# Side-chain replacements in a minibinder designed against ferredoxin

Target, ferredoxin: MEDKEILIGKYKVKVLRDGCIGAGSCIAVSPAVFKLDENNKAVFVDGAADEAENILMAAQSCPTKAIVVTDTETGKQVWPD

Starting minibinder: RREELRRRAERIRRDFLRVERRHGASSRRLRGFAESHLLLYQRAQRKIERLREGDPKAERKIERLLRAMIAVTDEFRAVAAAQ

Structure prediction before any mutation:
């Protein structure tokens, strides 16, 4: 299965499936954006939306750094840094 | 305030460590929960350290992190019990 990627506000958010171990921290921080699929991999909820800081905090809580956040206004990857 | 939030974060962290000692972290998934809890704790403490008086936005972000720590403890317990 391919990695999922979406735009939420100014952020492009991508989950690297091979790196995701189903820790659930991203869901706990931002349940408005993330859920687990049937294989315990983080995927996006329908209509995913949250504040930029909450999305970044969710990505930063991931123990394998499987959530990549890019600022689309600058083109720069914000996380992992 | 800052001291109260610091004590709450420390209590939530100690509760997780007690649960981890009871069950162990023998699988990659359980070890992932443990690392997530540590990462959340560290971020919460950094935000608490930087907290200014009368900053309800920062307080809400700290509270979100503390609630996430509690949720990770609960999930760790559930997964450990199922193994």
């Amino acid at each position: 299965m391919e990695d999922k990627e979406i735009l939420i506000g100014k952020y492009k958010v991508k989950v690297l499936r091979d790196g995701c171990i189903g820790a659930g921290s991203c869901i706990a921080v931002s349940p408005a954006v993330f859920k687990l699929d049937e294989n315990n991999k983080a995927v996006f909820v329908d209509g995913a939306a949250d504040e930029a800081e909450n999305i970044l905090m969710a990505a930063q809580s991931c123990p394998t750094k499987a959530i990549v956040v890019t600022d689309t206004e600058t083109g720069k990857q914000v996380w992992p840094d | 305030r800052r001291e109260e939030l610091r004590r709450r974060a420390e209590r939530i962290r100690r509760d997780f460590l007690r649960v981890e000692r009871r069950h162990g972290a023998s699988s990659r998934r359980l070890r992932g929960f443990a690392e997530s809890h540590l990462l959340l704790y560290q971020r919460a403490q950094r935000k608490i350290e930087r907290l200014r008086e009368g900053d309800p936005k920062a307080e809400r972000k700290i509270e979100r992190l503390l609630r996430a720590m509690i949720a990770v403890t609960d999930e760790f317990r559930a997964v450990a019990a199922a193994q």

Binding was never measured, and every structure and outcome described here was predicted by computer.

1. Arg64Thr, in helix 3 of the binder, came out behind the starting design in the prediction. The arginine had formed a salt bridge with target Asp50 and hydrogen bonds to Asn54 and the Val29 backbone, while also resting against those last two residues. With threonine, the binder could not be placed reliably. This short, neutral side chain probably lacked the reach and charge to serve the same partners.

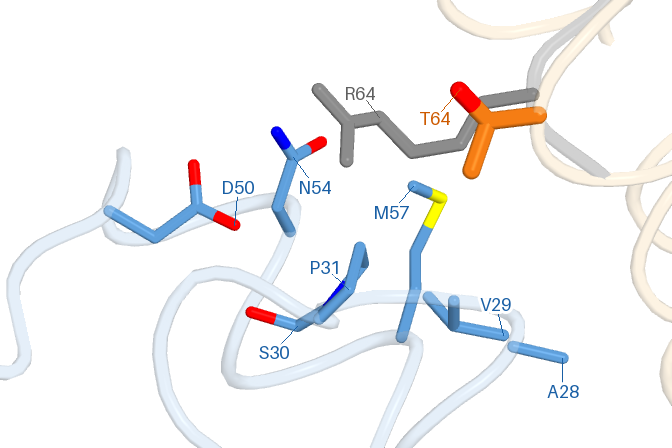
Arg64Thr near target Val29, Asp50 and Asn54, with the old side chain in gray, the new one in orange and target residues in blue. Throughout, dashed lines are the polar contacts of just the one model drawn; only those that persist from model to model count as bonds in the text.

2. The helix 2 mutant Arg29Tyr/Glu35Ala/Leu39Ile was inferior to the starting design by the score. Binder Arg29 had hydrogen-bonded to the backbone of target Gly22 and touched Asn40, while binder Glu35 and Leu39 had lain against target Pro63 and Ser61, respectively. No dependable model of the complex emerged, and the loss could not be assigned to any one replacement.

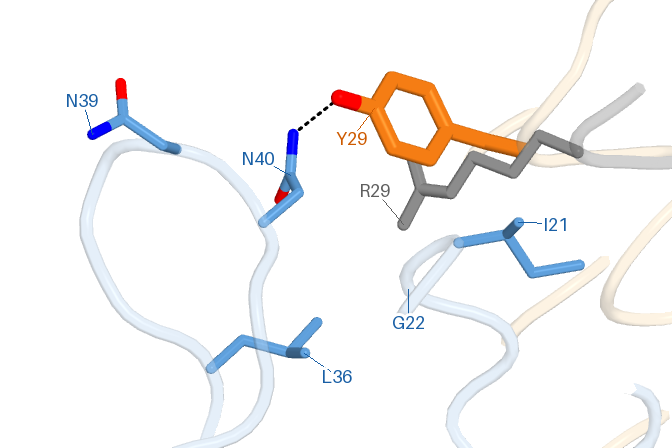
Arg29Tyr beside target Ile21, Gly22 and Asn40.

3. Ala68Trp/Ala71Ile, in helix 3, was computed to be unfavorable. Binder Ala68 had fitted against target Ala28 and Val29, and binder Ala71 had just grazed Ala28. The mutant's position on the target was uncertain. Alanine lets helices approach closely, so the larger side chains may have held the surfaces apart.

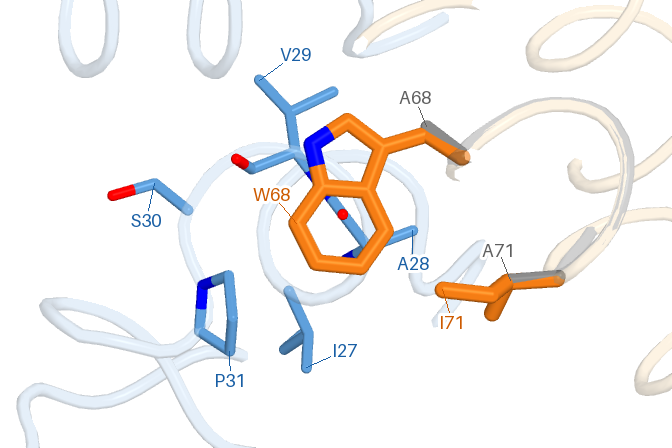
Ala68Trp/Ala71Ile overlaid on the earlier design's pose, with target Ala28 and Val29.

4. With Glu35Trp/Arg64Gln, the design fell behind in the prediction. It had no well-defined placement to compare with the original contacts of binder Glu35 with target Pro63 and of binder Arg64 with target Val29, Asp50 and Asn54. Glutamine can donate hydrogen bonds but cannot form a salt bridge, a plausible cost, although the bulky tryptophan may also have contributed.

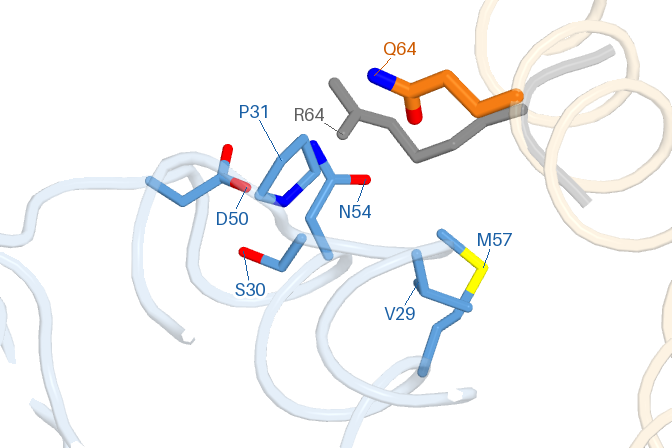
Arg64Gln among target Val29, Asp50 and Asn54.

5. Leu39Asp/Arg64Lys/Ala68Ser scored as inferior to the starting design, and its binding geometry was unresolved. Lysine preserved the charge that had paired with target Asp50, but not arginine's broad, hydrogen-bonding guanidinium group. The other replacements put polar groups where binder Leu39 had met target Ser61 and binder Ala68 had met target Ala28 and Val29. Any of these changes could have been responsible.

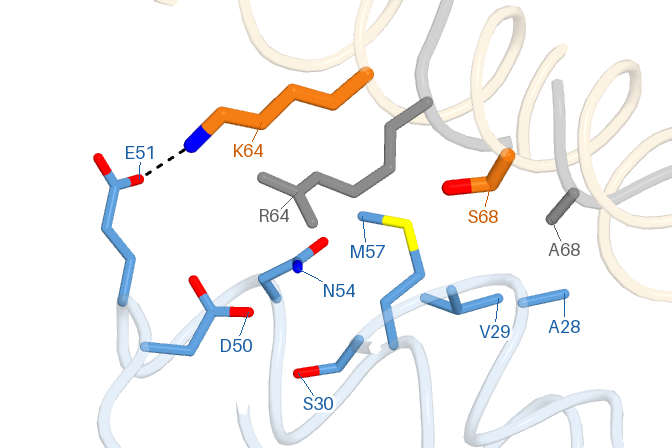
Arg64Lys/Ala68Ser with target Ala28, Val29, Asp50 and Asn54.

6. The computed effect of Gly32Ile/Ala68Met was unfavorable. Binder Gly32, in helix 2, had only brushed target Ile21, Ala23 and Pro63, whereas binder Ala68 had sat directly against target Ala28 and Val29. Both replacements added bulk where there may have been little room, but the modelled complex was too uncertain to show this.

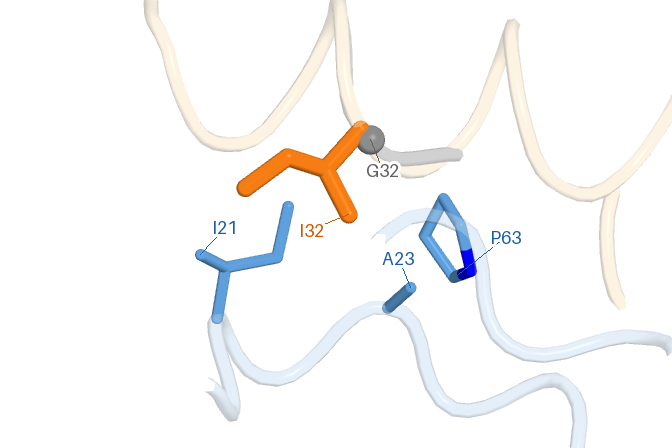
Gly32Ile superimposed on the earlier design's pose, near target Ile21, Ala23 and Pro63.

7. Lys61Asn/Arg64Thr came out behind in the prediction, leaving the starting design as the current lead. Binder Lys61, in helix 3, had made a salt bridge with target Glu51, a hydrogen bond to Asn54 and contacts with Glu53 and Met57. The mutant, which found no reliable placement, lacked two positive charges facing this acidic region. Since Arg64Thr had been unfavorable alone, the result said little about Lys61Asn.

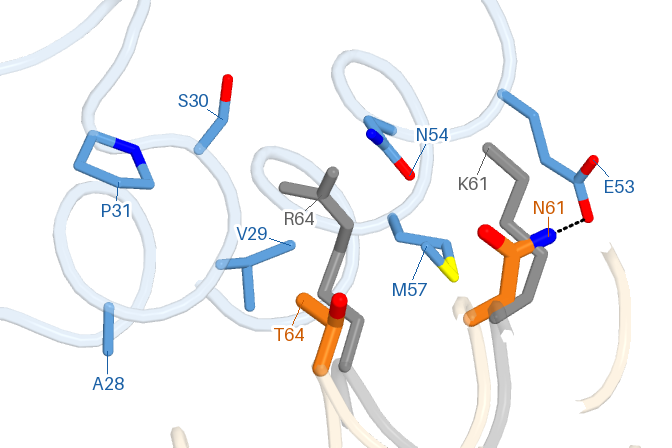
Lys61Asn/Arg64Thr opposite target Val29, Glu53, Asn54 and Met57.

8. His23Leu/Glu75Phe came out far ahead in the prediction and became the current lead. Binder position 23, in helix 1, made no persistent contact with the target before or after. Binder Glu75, in helix 3, had made none either, but phenylalanine there lay against the target loop of Ile21, Gly22 and Ala23. Covering this largely nonpolar loop was the likelier source of the gain, though the replacements were not tested separately. The binder also shifted: its Phe33 reached target Ile21 and Pro63, and its Glu35 formed a salt bridge with target Lys65. In exchange, binder Arg28 left target Ile21, and binder Arg29 left target Gly22 and Asn40.

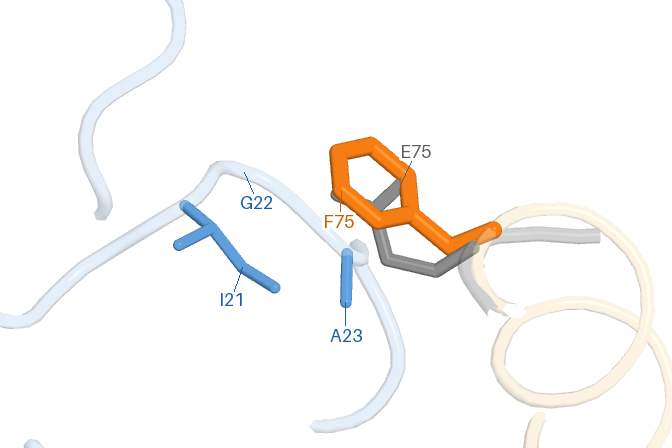
Glu75Phe with target Ile21, Gly22 and Ala23, the old binder overlaid on the new pose.

9. By the score, Ser36Ala in helix 2 was far inferior to the current lead. The binder's serine had rested against target Ser61 and hydrogen-bonded to the backbone of Ser61 and Cys62. Alanine removed only the hydroxyl group, yet the complex could no longer be modelled with confidence. This suggested that the hydrogen bonds mattered in this particular sequence and orientation.

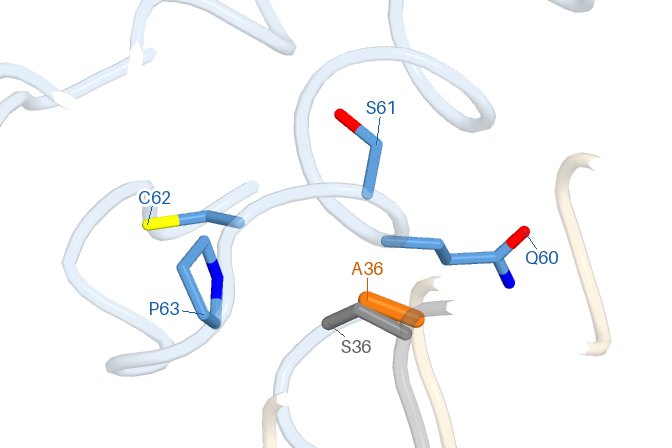
Ser36Ala next to target Ser61, Cys62 and Pro63.

10. Arg43Leu, in helix 2, was computed to be favorable and was carried forward. Arginine had lain against target Met57, whereas leucine only skimmed Met57 and Gln60, so the local contacts did not explain the gain. Elsewhere, binder Leu39 reached target Trp79, and binder Lys57 formed a salt bridge with target Glu51. Binder Ser36 lost its packing against target Ser61 and its hydrogen bond to Cys62, and binder Leu40 parted from target Met57. The benefit may have come from this wider adjustment.

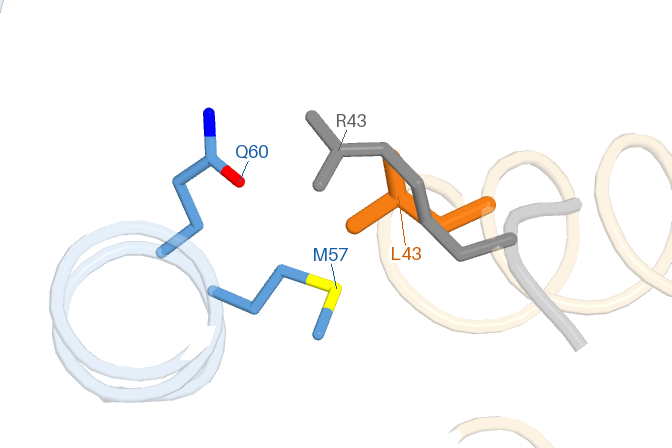
Arg43Leu facing target Met57 and Gln60.

11. The prediction put Ser36Arg/Lys61Glu far behind the current lead, with no trustworthy arrangement of the two proteins. Binder Ser36 had been touching target Pro63, where arginine may have been too large. Binder Lys61 had formed salt bridges with target Glu51 and Glu53, which would be expected to repel a glutamate. The effects of crowding and charge reversal could not be separated.

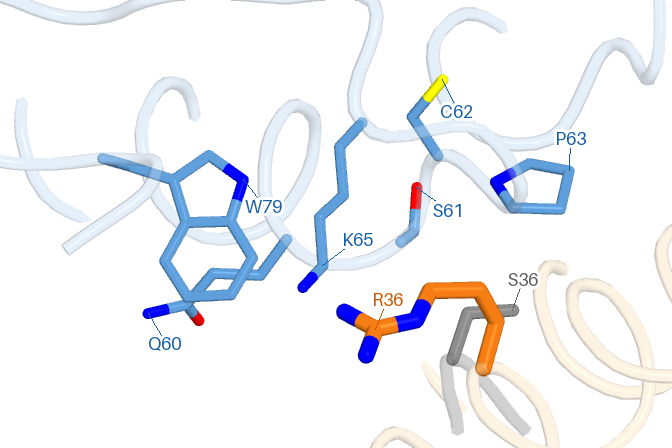
Ser36Arg near target Ser61, Pro63, Lys65 and Trp79.

12. Leu65Ile/Phe75Trp, in helix 3, was computed to be strongly unfavorable. Binder Leu65 had contacted target Met57, and binder Phe75 had covered the target loop from Ile21 to Ala23; the new contacts could not be established. Both side chains remained hydrophobic, which pointed to shape as the difficulty, whether isoleucine's branching near the backbone, tryptophan's larger ring system or both.

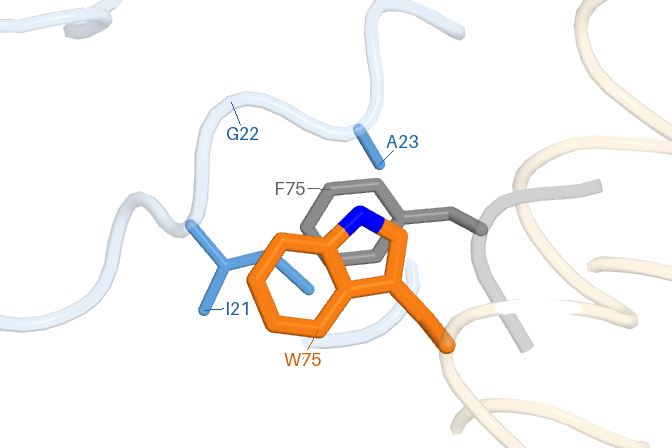
Phe75Trp beside target Ile21, Gly22 and Ala23.

13. Arg67Leu, in helix 3, proved far inferior by the score. Arginine and leucine each made only glancing contact with target Ala28, so the contacts did not account for the large loss. Removing a positive charge near an acidic target may have weakened longer-range attraction, but this was no general rule, since the same exchange had helped at binder position 43.

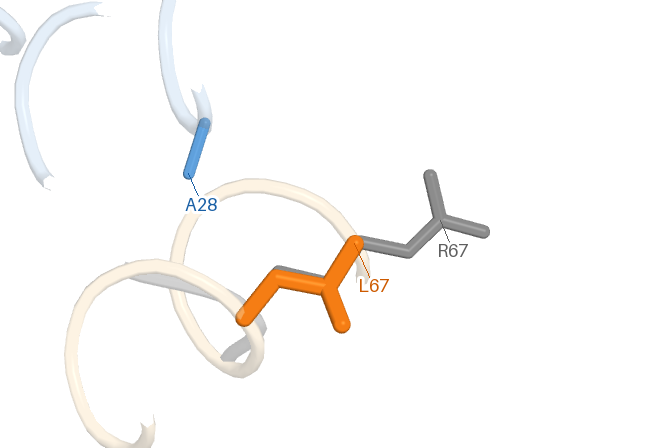
Arg67Leu with target Ala28.

14. Phe33Ile/Ser36Ala/Lys61Ser was far superior by the score and became the current lead. At binder position 33, in helix 2, phenylalanine had touched target Ile21 and Pro63, whereas isoleucine settled against Ala23. Binder Ala36 kept the serine's contact with target Pro63. Binder Ser61 exchanged the lysine's salt bridges for a hydrogen bond to target Glu53 and contact with Met57. The whole binder moved, restoring the contacts of its Arg29 with target Gly22 and Asn40 and adding a hydrogen bond to the latter. Binder Leu39 left target Gln60 and Trp79, and binder Lys57 left target Glu51. Three smaller side chains may together have allowed a better fit, though none could be credited alone. Ser36Ala, so costly in mutant 9, was accommodated in this different setting.

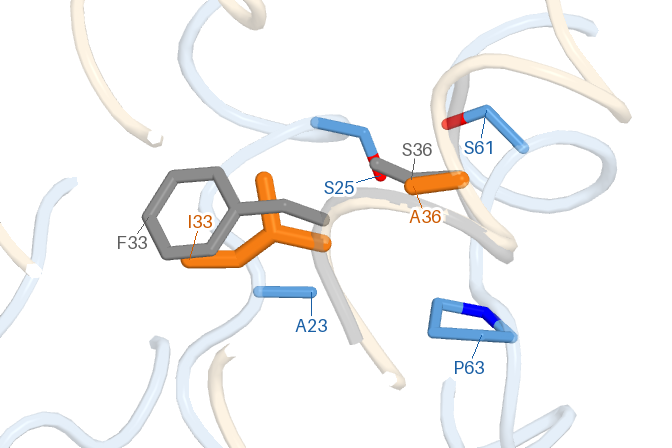
Phe33Ile/Ser36Ala with target Ala23, Ser25, Ser61 and Pro63, the old binder superimposed on the new pose.

15. Pro56Glu/Ser61Asn/Phe75Leu came out about level with the current lead and was not kept. Binder position 56 had no lasting target contact in either form. Asparagine at binder position 61 preserved the hydrogen bond to target Glu53 and the contact with Met57. Binder Phe75 had rested on target Ala23 and Gly24, while leucine only brushed that loop. The hydrogen bond from binder Arg29 to target Asn40 and the salt bridge from binder Arg64 to target Asp50 also disappeared. The contacts did not explain why these losses cost so little.

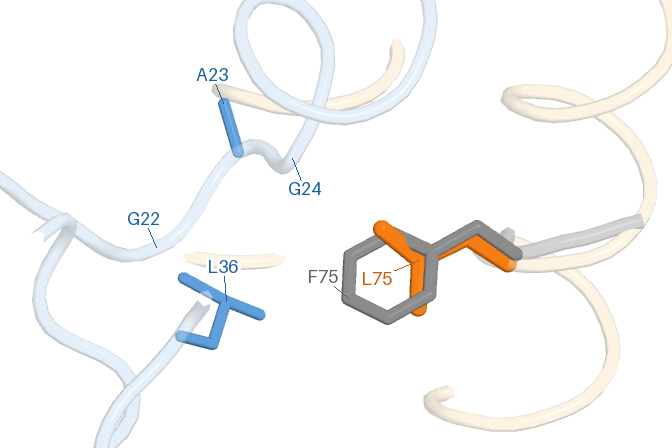
Phe75Leu near target Gly22, Ala23 and Gly24.

16. For Glu35Met/Ala68Glu, the computed effect was strongly unfavorable, and no convincing complex was obtained. Binder Glu35 had lain against target Pro63, and binder Ala68 against target Ala28 and Val29. Burying a carboxylate on that small nonpolar patch would probably be costly, although a contribution from the methionine could not be excluded.

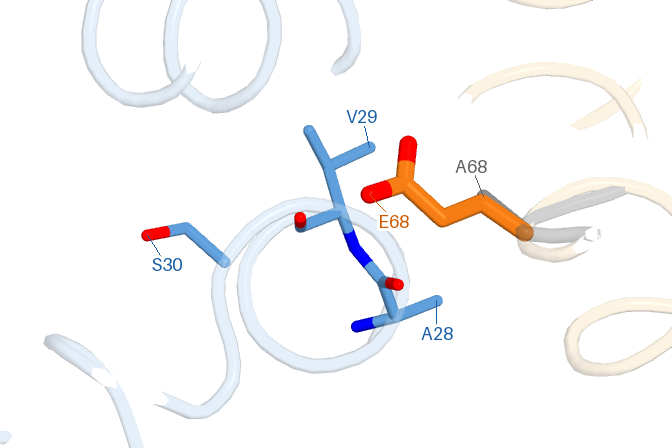
Ala68Glu laid over the earlier design's pose, beside target Ala28, Val29 and Ser30.

17. Leu40Ile, in helix 2, finished behind the current lead in the prediction. Isoleucine retained the leucine's contact with target Ser61 and added one with Val29. However, the binder's own Ser61 lost touch with target Met57, and its Val72 with target Ser25. The altered branching may have gained a local contact at the expense of the fit along helix 3.

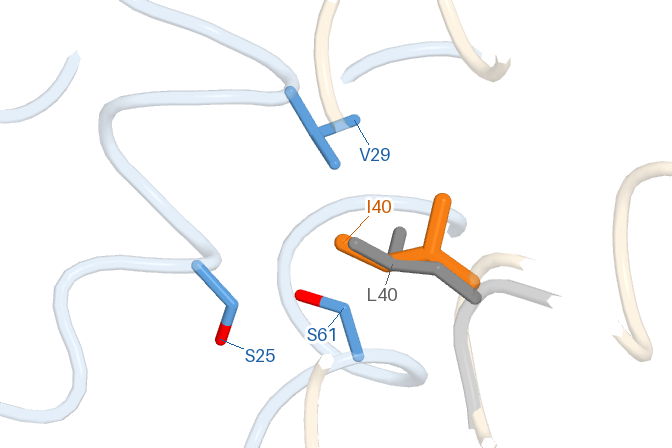
Leu40Ile among target Ser25, Val29 and Ser61.

18. Ala36Ile/Arg64Glu/Val72Arg scored as far inferior to the current lead, and its placement was indeterminate. Binder Ala36 and Val72 had fitted against target Pro63 and Ser25, respectively, and both were enlarged. The replacement of binder Arg64 also put a negative charge where a positive one had paired with target Asp50. Crowding and repulsion were both plausible causes.

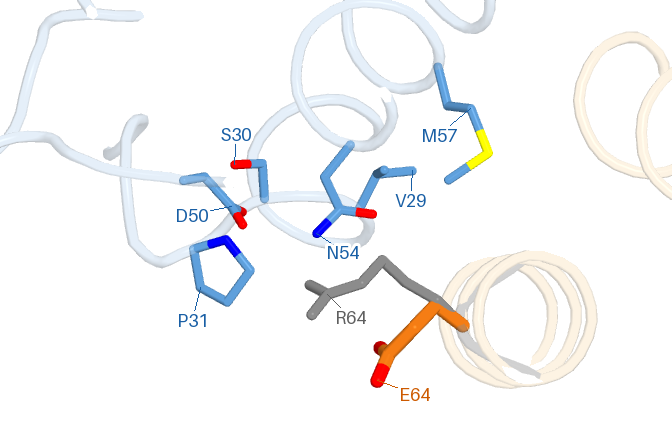
Arg64Glu overlaid on the earlier design's pose, with target Val29, Asp50 and Asn54.

The best design was mutant 14, which carried His23Leu/Phe33Ile/Ser36Ala/Arg43Leu/Lys61Ser/Glu75Phe and stood far ahead of the starting design in the prediction.

Final sequence: RREELRRRAERIRRDFLRVERRLGASSRRLRGIAEAHLLLYQLAQRKIERLREGDPKAERSIERLLRAMIAVTDFFRAVAAAQ

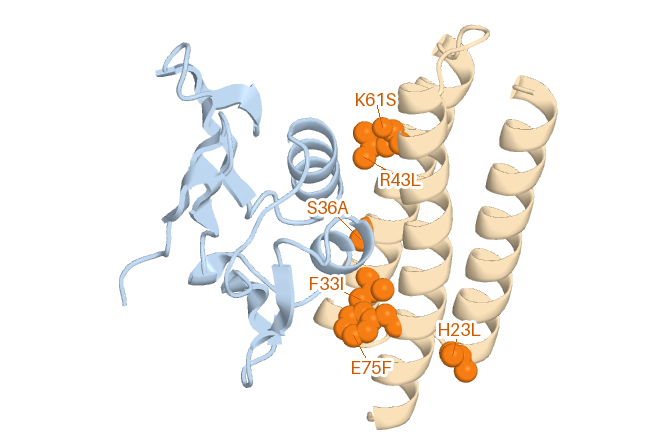
The final complex, with ferredoxin in pale blue, the binder in pale orange and side chains that differ from the start as orange spheres.

Against this ferredoxin, the predictions favored an interface built from binder helices 2 and 3, with polar groups facing the acidic region. Arginine was preferred at binder position 64, where it linked target Val29, Asp50 and Asn54, and every mutant that replaced it fell behind. Binder Lys47, never varied, paired with target Glu53. Binder position 61 could reach that glutamate with a neutral hydrogen-bond donor, serine or asparagine. Binder Arg67 was also worth keeping, despite its scant contact.

At the target's loops, the predictions favored mostly nonpolar side chains of suitable size. These were phenylalanine at binder position 75, with leucine tolerated in one combination, and Ile33 and Ala36 when introduced together with binder Ser61. Binder Arg29 supplied hydrogen bonds to target Gly22 and Asn40. Against the target's helices, leucine was preferred to isoleucine at binder position 40 and to arginine at 43, while binder Leu39, Leu65, Ala68 and Val72 completed the packing.

The predictions disfavored mutants with bulky residues at binder positions 32, 36 or 68, or acidic residues at 39, 61, 64 or 68, although all of that evidence came from combined replacements. Even conservative replacements could be costly, and the two outcomes involving Ser36Ala suggested that a preference found in one sequence needed retesting once its neighbors had changed.